User: The target is the anti-CBASS protein Acb1 from Yoloswagvirus.

Target sequence: MMKVTLPISNSSAQDSAGGYWEVRPDGPSEQVIRQIASSIMDLDDLADDLHVTLAYDNTNPQVAAELMPDAEFHATISGVALFGAGDNSILVLLLDSPELQAEHQRIHACGCAKFDHSPYNPHVSIKKDAQQRDLDFLQDWLLKPGTPPIDLLFTGQRREHLDAE

Starting minibinder: MESDDELRERLEREMDEFFAMLFEAYAKRYPGLSEEDREAIVAWLEDNRDPFLDYWMERAREARER

Predicted starting complex, target first:
């Protein structure tokens, strides 16, 4: 008699809620991001796991988007922004990437239940607890008209469960 | 403790190292950079030295006061 261990229907939202898909910069791209970050922070404070979120769904445990671990996604740094509020703002590098946009849409088409009417804004988080002066400084030198474009390559797609707050 | 003059001199050296490393990161990402493009990057970095140093000095002073 085969042992039936767990029916899918008794998973808690925390244990089996949706999914979280991400990609990571390749070696050269990671070094570029680290050099940019070093202009505004101590690199000891930079996370070891720089990444771009492709998609998340915190309500549907059955999202079954096929993982594309070897796919490569080209992006250009298109801006900087502060996400969040007050002292908890996170400074991010904004990316322009038709390939990341397409992959975000592909994963959503595989049954992500969360529907976000806002545009997908692919980004790399670099500094927690950032201030307006950090944004202004980075924007002034990194995105100054005439600055050479910065191209990045992301790959190594993986899926993880979303953690509860 | 470092005086402001000593701090500024140290940060100028660190800024020179930062610019050299940033240029090297560009060169690795864009291996076909022409000499003209390389000169433009260097000139652009030189134009940004004073704002960089001002910002780095402000950060360093704040860190000392904490």
């Amino acid at each position: 008699m085969m042992k039936v261990t767990l029916p899918i229907s008794n998973s808690s939202a925390q244990d089996s809620a949706g999914g979280y898909w991400e990609v990571r910069p390749d070696g050269p791209s990671e070094q570029v991001i680290r050099q940019i970050a070093s202009s505004i922070m101590d690199l000891d404070d930079l996370a070891d796991d720089l990444h771009v979120t492709l998609a998340y769904d915190n309500t549907n445990p059955q999202v079954a988007a096929e993982l594309m671990p070897d796919a490569e996604f080209h992006a250009t740094i298109s801006g900087v922004a502060l996400f969040g509020a007050g002292d908890n703002s996170i400074l991010v590098l904004l990316l322009d990437s038709p390939e990341l946009q397409a992959e975000h849409q592909r994963i959503h088409a595989c049954g992500c239940a969360k529907f976000d009417h806002s545009p997908y804004n692919p980004h790399v988080s670099i500094k927690k607890d950032a201030q307006q002066r950090d944004l202004d400084f980075l924007q002034d030198w990194l995105l100054k008209p005439g600055t050479p474009p910065i191209d990045l390559l992301f790959t190594g797609q993986r899926r993880e469960h979303l953690d509860a707050e | 403790m470092e005086s402001d003059d000593e701090l500024r001199e140290r940060l100028e050296r660190e800024m020179d190292e930062f610019f050299a490393m940033l240029f090297e990161a560009y060169a690795k990402r864009y291996p076909g950079l022409s000499e003209e493009d390389r000169e433009a990057i260097v000139a652009w970095l030189e134009d940004n030295r004073d704002p960089f140093l001002d910002y780095w000095m402000e950060r360093a002073r704040e860190a000392r006061e904490r």

Every structure and binding outcome here is predicted, and none is measured.

In the first trial, is W56F/E58I a favourable change to the binder?

Reply: No, it is predicted to be unfavourable. Binder Trp56 hydrogen-bonds to the backbone of target Ser39, and binder Glu58 forms a salt bridge with target Arg133. Neither new side chain can make those bonds, which may explain why the variant has no reliable placement. The starting design remains the parent, the design each trial builds on.

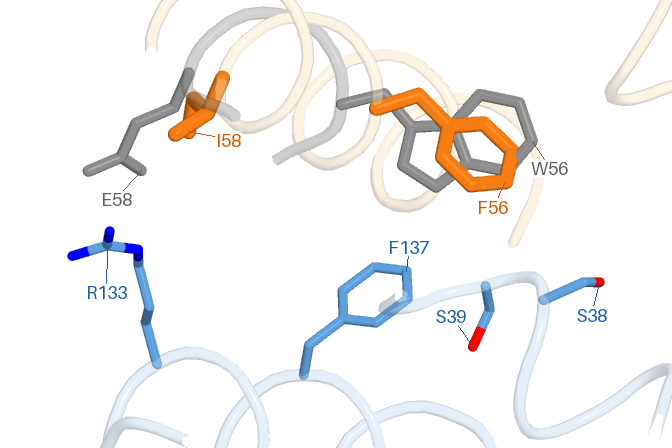
W56F/E58I near target Ser39 and Arg133, with old side chains gray, new ones orange and target residues blue. Dashes in these pictures mark polar contacts in a single prediction; the description keeps to bonds found in a majority of the models.

User: Will the target be bound less tightly after L22F/E65A?

Reply: No, far more tightly in the prediction, and this becomes the parent. In the binder's first helix, Leu22 touches target Trp141, while Phe22 also reaches target Gln35. Hydrogen bonds appear elsewhere, to target Pro149, Asp151 and Lys144. Position 65 makes no lasting contact, so better filling by the aromatic ring is the likelier cause, though it is not isolated.

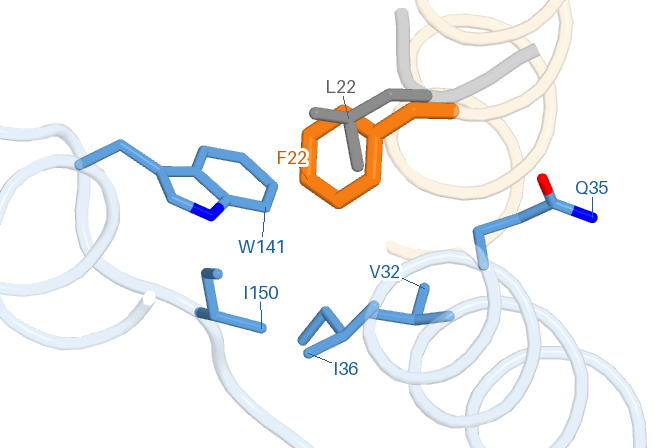
L22F beside target Gln35 and Trp141.

User: True or false: compared with the parent, F22S/F52W/Y55L changes binding very little.

Reply: False; predicted binding deteriorates sharply. The parent's three rings together cover target Trp141, Phe137 and Ile40. Serine and leucine offer less surface, and tryptophan may crowd its site, but the variant's placement is too uncertain to tell.

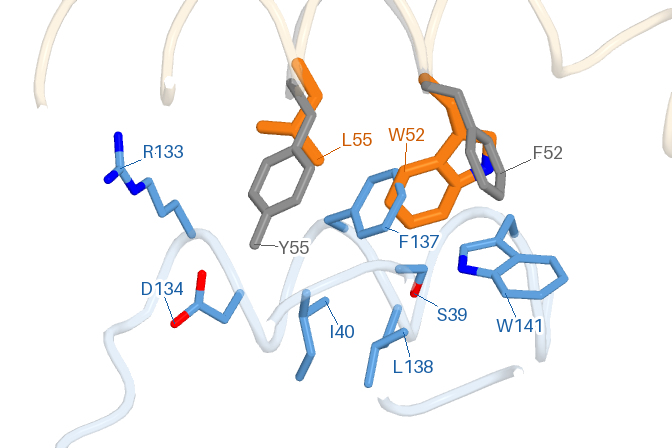
Y55L and F52W laid onto the parent's pose, near target Ile40, Phe137 and Trp141.

User: Is R29A/N48D/P51D/Y55F favourable?

Reply: No, it is modelled as strongly unfavourable, with no dependable complex. It alters side chains that hydrogen-bond to target Ser29, Asp151, Lys144 and Asp134. It also puts two carboxylates where the parent meets target Trp141 and Phe137, plausibly a poor match for those rings.

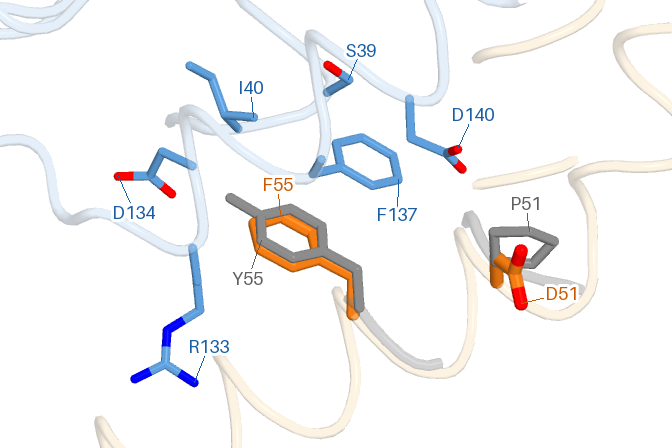
Y55F and P51D near target Asp134, Phe137 and Asp140.

User: Will binding be looser after F22L/E58R/E62I?

Reply: Yes, it is predicted to be much looser, and no clear docking emerges. The binder gives up its Phe22 ring and both glutamates that pair with target Arg133. Its new Arg58 could also repel that arginine.

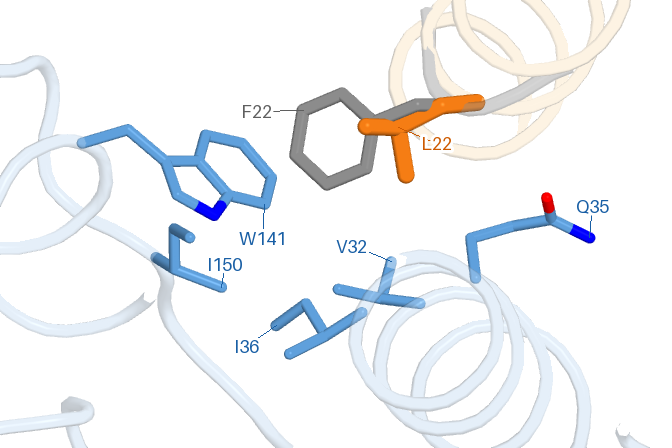
F22L overlaid on the parent's pose, beside target Gln35 and Trp141.

User: True or false: F22Y/R59T makes little difference.

Reply: False; computed binding deteriorates greatly. Binder Tyr22 keeps target Trp141 but loses Gln35. Binder Thr59 trades arginine's contacts with target Ile40 for a hydrogen bond to Arg133, which loses its salt bridge to binder Glu58. Either the added hydroxyl or the shorter reach could be responsible.

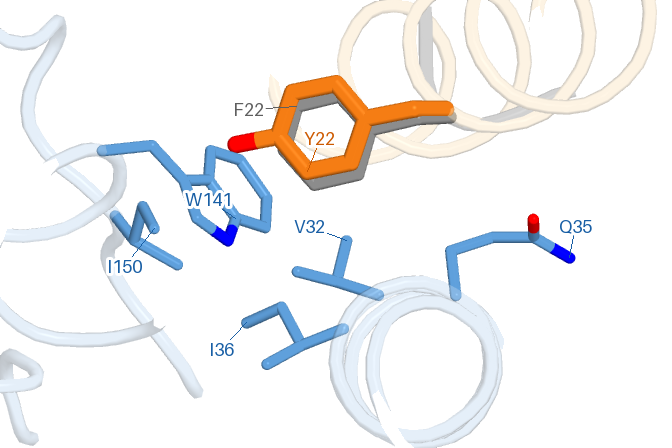
F22Y among target Gln35, Ile36 and Trp141.

User: Does R29H/R59A/E62K favour binding?

Reply: No, the prediction is far worse, with no trustworthy pose. Alanine cannot reproduce binder Arg59's hold on target Ile40, and lysine reverses the charge facing target Arg133. Histidine may also fall short of target Ser29 and Asp151, both bonded by binder Arg29.

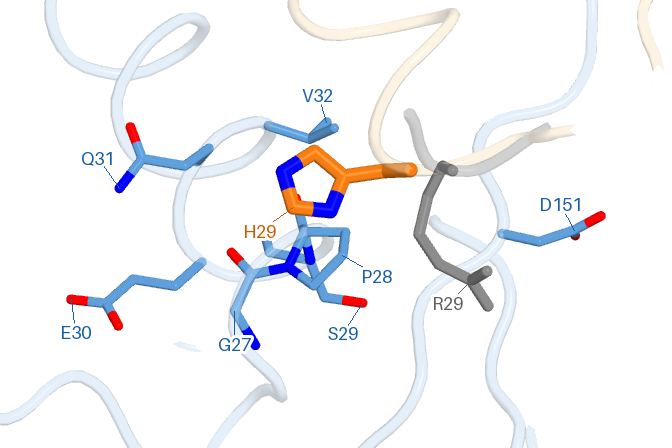
R29H placed on the parent's pose, near target Pro28, Ser29 and Asp151.

User: Is the target held less tightly after F18H/Y30S/F52I/E62Y?

Reply: Yes, far less tightly in the model. Binder His18 hydrogen-bonds to target Gln35 and Ser38 but leaves Trp141. Binder Ser30 only grazes target Asp151, and Tyr62 drops the salt bridge to target Arg133. Binder Ile52 keeps both aromatic partners. The new polar bonds apparently cannot offset the combined losses.

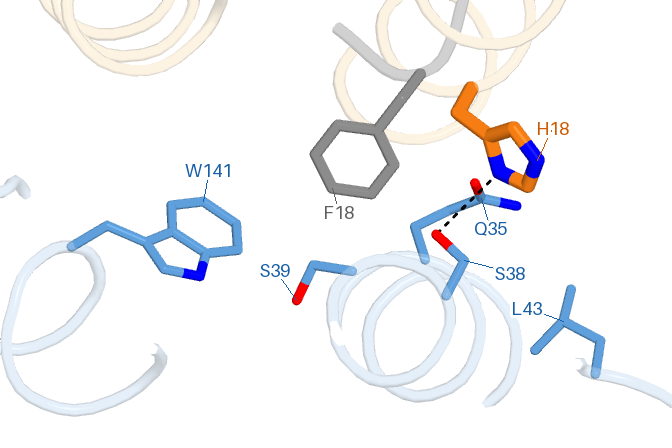
F18H near target Gln35, Ser38 and Trp141.

User: True or false: W44F/D47E/Y55F leaves binding much the same.

Reply: False; predicted binding falls steeply, leaving the new contacts uncertain. Binder Trp44 bonds to the backbone of target Trp141, and binder Tyr55 to target Asp134. Phenylalanine lacks a donor for either bond, which probably matters more than changing binder Asp47, only marginally in contact with target Lys144.

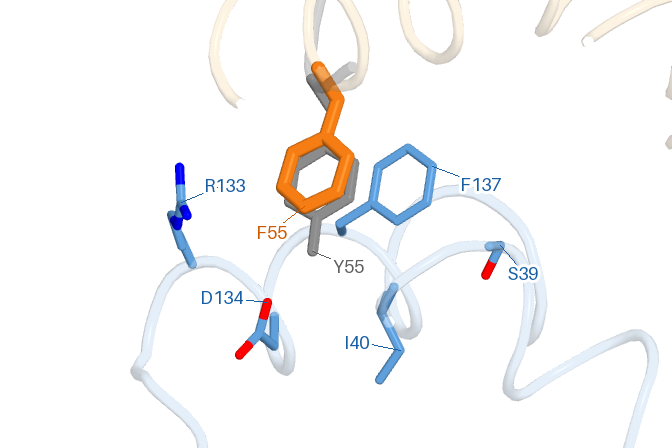
Y55F beside target Arg133, Asp134 and Phe137.

User: Is F18Y/F22L/A25L a favourable change?

Reply: No, it is predicted to be very unfavourable. Binder Tyr18 bonds to the backbone of target Gln35 but loses Trp141. Binder Leu22 loses target Gln35, and binder Leu25 keeps target Val32 without Gln31. The first helix seems to fit less snugly.

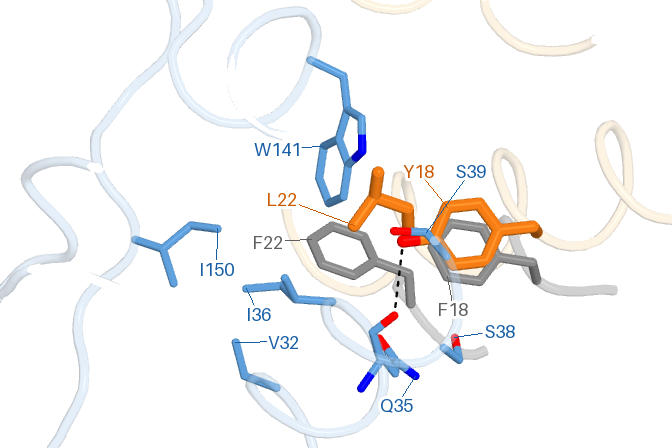
F18Y and F22L around target Gln35, Ser39 and Trp141.

User: Will F18Y/F52L loosen binding?

Reply: Yes, greatly, according to the prediction. Here binder Tyr18 keeps phenylalanine's partners and adds target Ser38, while Leu52 exchanges target Trp141 for Ser39. Burying a hydroxyl or losing a ring may be costly, but the contacts do not explain so large a drop.

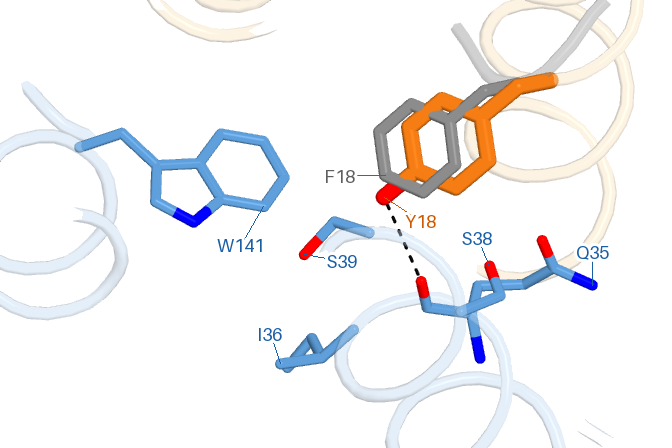
F18Y beside target Gln35, Ser38, Ser39 and Trp141.

User: True or false: F23L/Y30N/E62D changes binding very little.

Reply: False; predicted binding improves, and this becomes the parent. In the binder's loop, Asn30 gives up tyrosine's bonds to target Pro149 and Asp151. Binder Asp62 loses the bridge to target Arg133, and position 23 has no stable contact either way. These changes leave the gain unexplained.

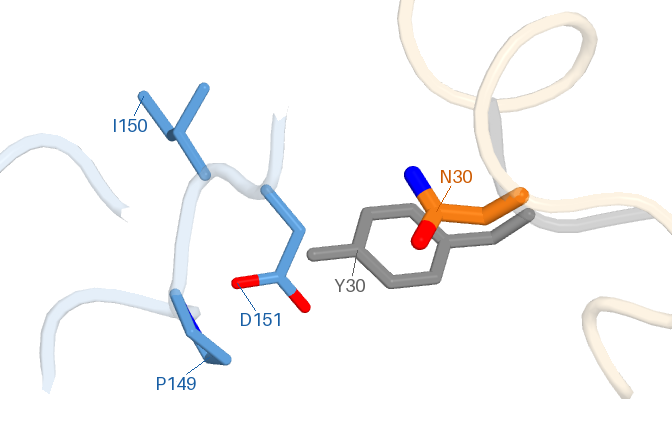
Y30N near target Pro149, Ile150 and Asp151.

User: Would R29K/L45R/Y55F/R59V be favourable?

Reply: No, it is computed to be highly unfavourable, without a convincing pose. Binder Leu45 rests against target Trp141, where a charge may fit poorly. The substitutions at 55 and 59 also remove groups that bond to target Asp134 and the backbone of Ser39 and Ile40.

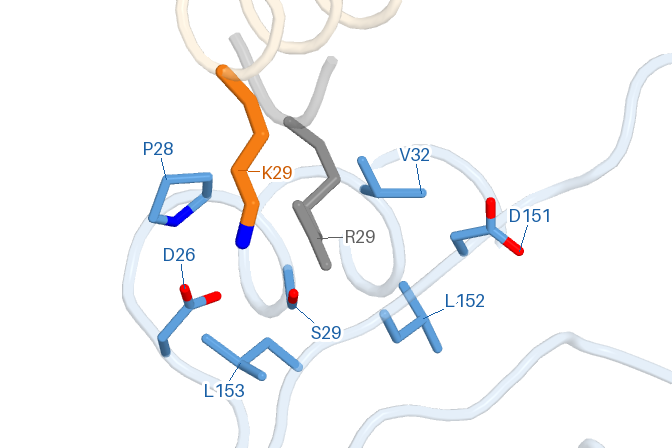
R29K superimposed on the parent's pose, near target Pro28, Ser29 and Asp151.

User: Will the target be bound less tightly after L11N/R29A/D50E/F52M?

Reply: No, about equally tightly in the prediction, so the parent stays. Binder Ala29 retains only target Pro28, suggesting that arginine's hydrogen bonds are dispensable here. Binder Met52, flexible and nonpolar, still meets target Phe137 and Trp141. Positions 11 and 50 make no persistent contact.

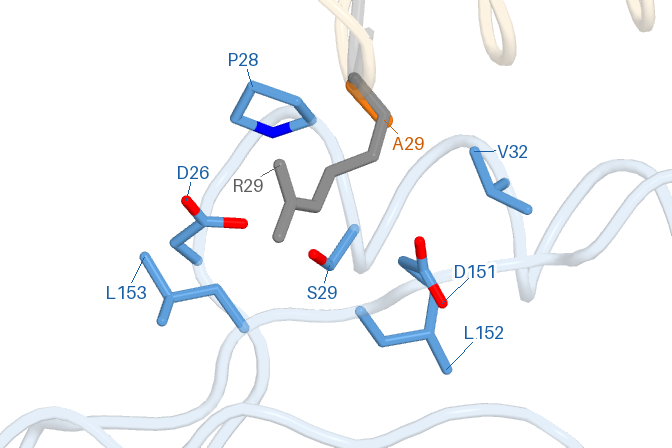
R29A near target Pro28, Ser29 and Asp151.

User: True or false: Y55F/R59P hardly affects binding.

Reply: False; modelled binding deteriorates. Binder Phe55 keeps most of its packing and makes a backbone bond to target Arg133, but loses the hydroxyl's bond to Asp134. Binder Pro59 abandons target Ser39 and Ile40 and may distort the second helix.

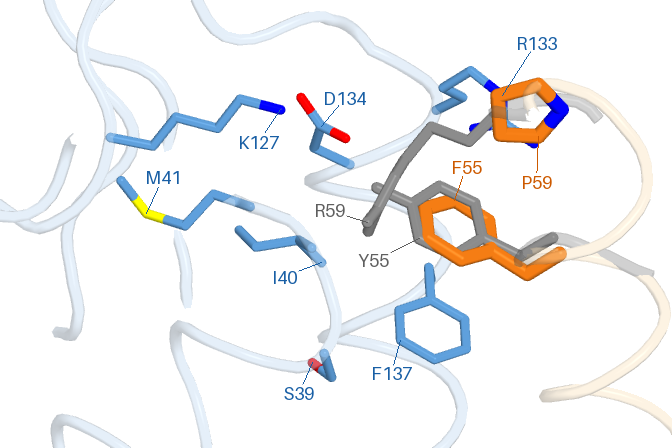
Y55F/R59P near target Ile40, Arg133 and Asp134.

User: Is A25E/R29I/F52I favourable for binding?

Reply: No, it is predicted to be unfavourable. Binder Glu25 reaches target Gln35 while binder Phe22 loses it, perhaps through crowding. Binder Ile29 touches target Pro28 and Val32 without arginine's hydrogen bonds, and binder Ile52 keeps its aromatic neighbours. No single cause is isolated.

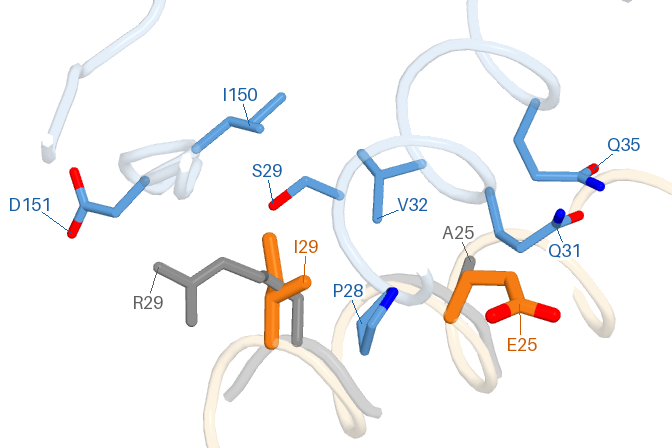
R29I and A25E beside target Pro28, Val32 and Gln35.

User: Will binding be less tight after M1H/F18L/M21N/P51L?

Reply: No, it is predicted to be tighter, and these substitutions are kept. Binder Pro51 only brushes target Phe137, whereas Leu51 lies against Phe137, Asp140 and Trp141. That added packing may drive the gain, although it is not tested alone. Binder Leu18 sits on target Ser38 and Ser39, leaving Gln35 and Trp141. Binder Asn21 retains target Gln35, and position 1 stays uninvolved.

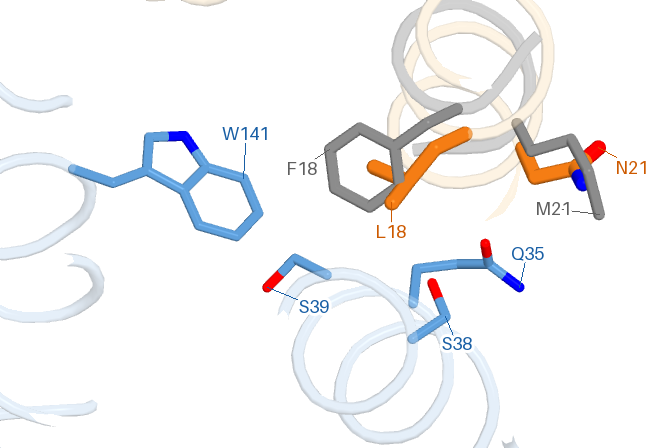
F18L and M21N near target Gln35, Ser38 and Ser39.

User: Which design is best overall?

Reply: The one carrying M1H/F18L/M21N/L22F/F23L/Y30N/P51L/E62D/E65A, which has a confidently modelled interface and far better predicted binding than the start.

Final sequence: HESDDELRERLEREMDELFANFLEAYAKRNPGLSEEDREAIVAWLEDNRDLFLDYWMERARDARAR

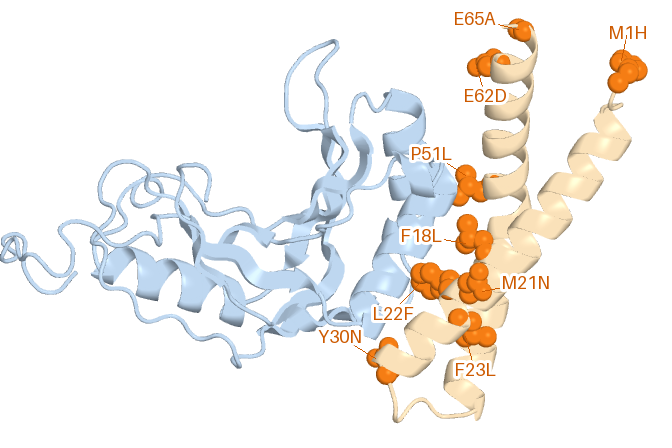
The final complex, with the target pale blue, the binder pale orange and side chains that differ from the start as orange spheres.

User: What does this target want from a binder?

Reply: The predictions favour nonpolar cover over target Trp141 and Phe137, supplied by binder Phe22, Trp44, Leu51 and Phe52. Phenylalanine looks best at 22, where it also meets target Gln35 and Ile36. Methionine appears tolerable at 52, as does leucine at 18, while both variants enlarging Ala25 fare worse.

Around that core, they favour hydrogen-bond donors: binder Tyr55 for target Asp134, binder Trp56 and Arg59 for the backbone of target Ser39, and binder Tyr26 for that of target Pro149. Acidic side chains at binder 58 and 62 suit target Arg133, and both pair with it in the final model. The hydrogen bonds from binder 29 and 30 seem less important.

Because substitutions come in groups, each preference is an inference. With that limit, the predictions argue against shrinking Phe22, removing Tyr55's hydroxyl, shortening Arg59, placing charges against the target's aromatic patch, or facing its Arg133 with another positive charge.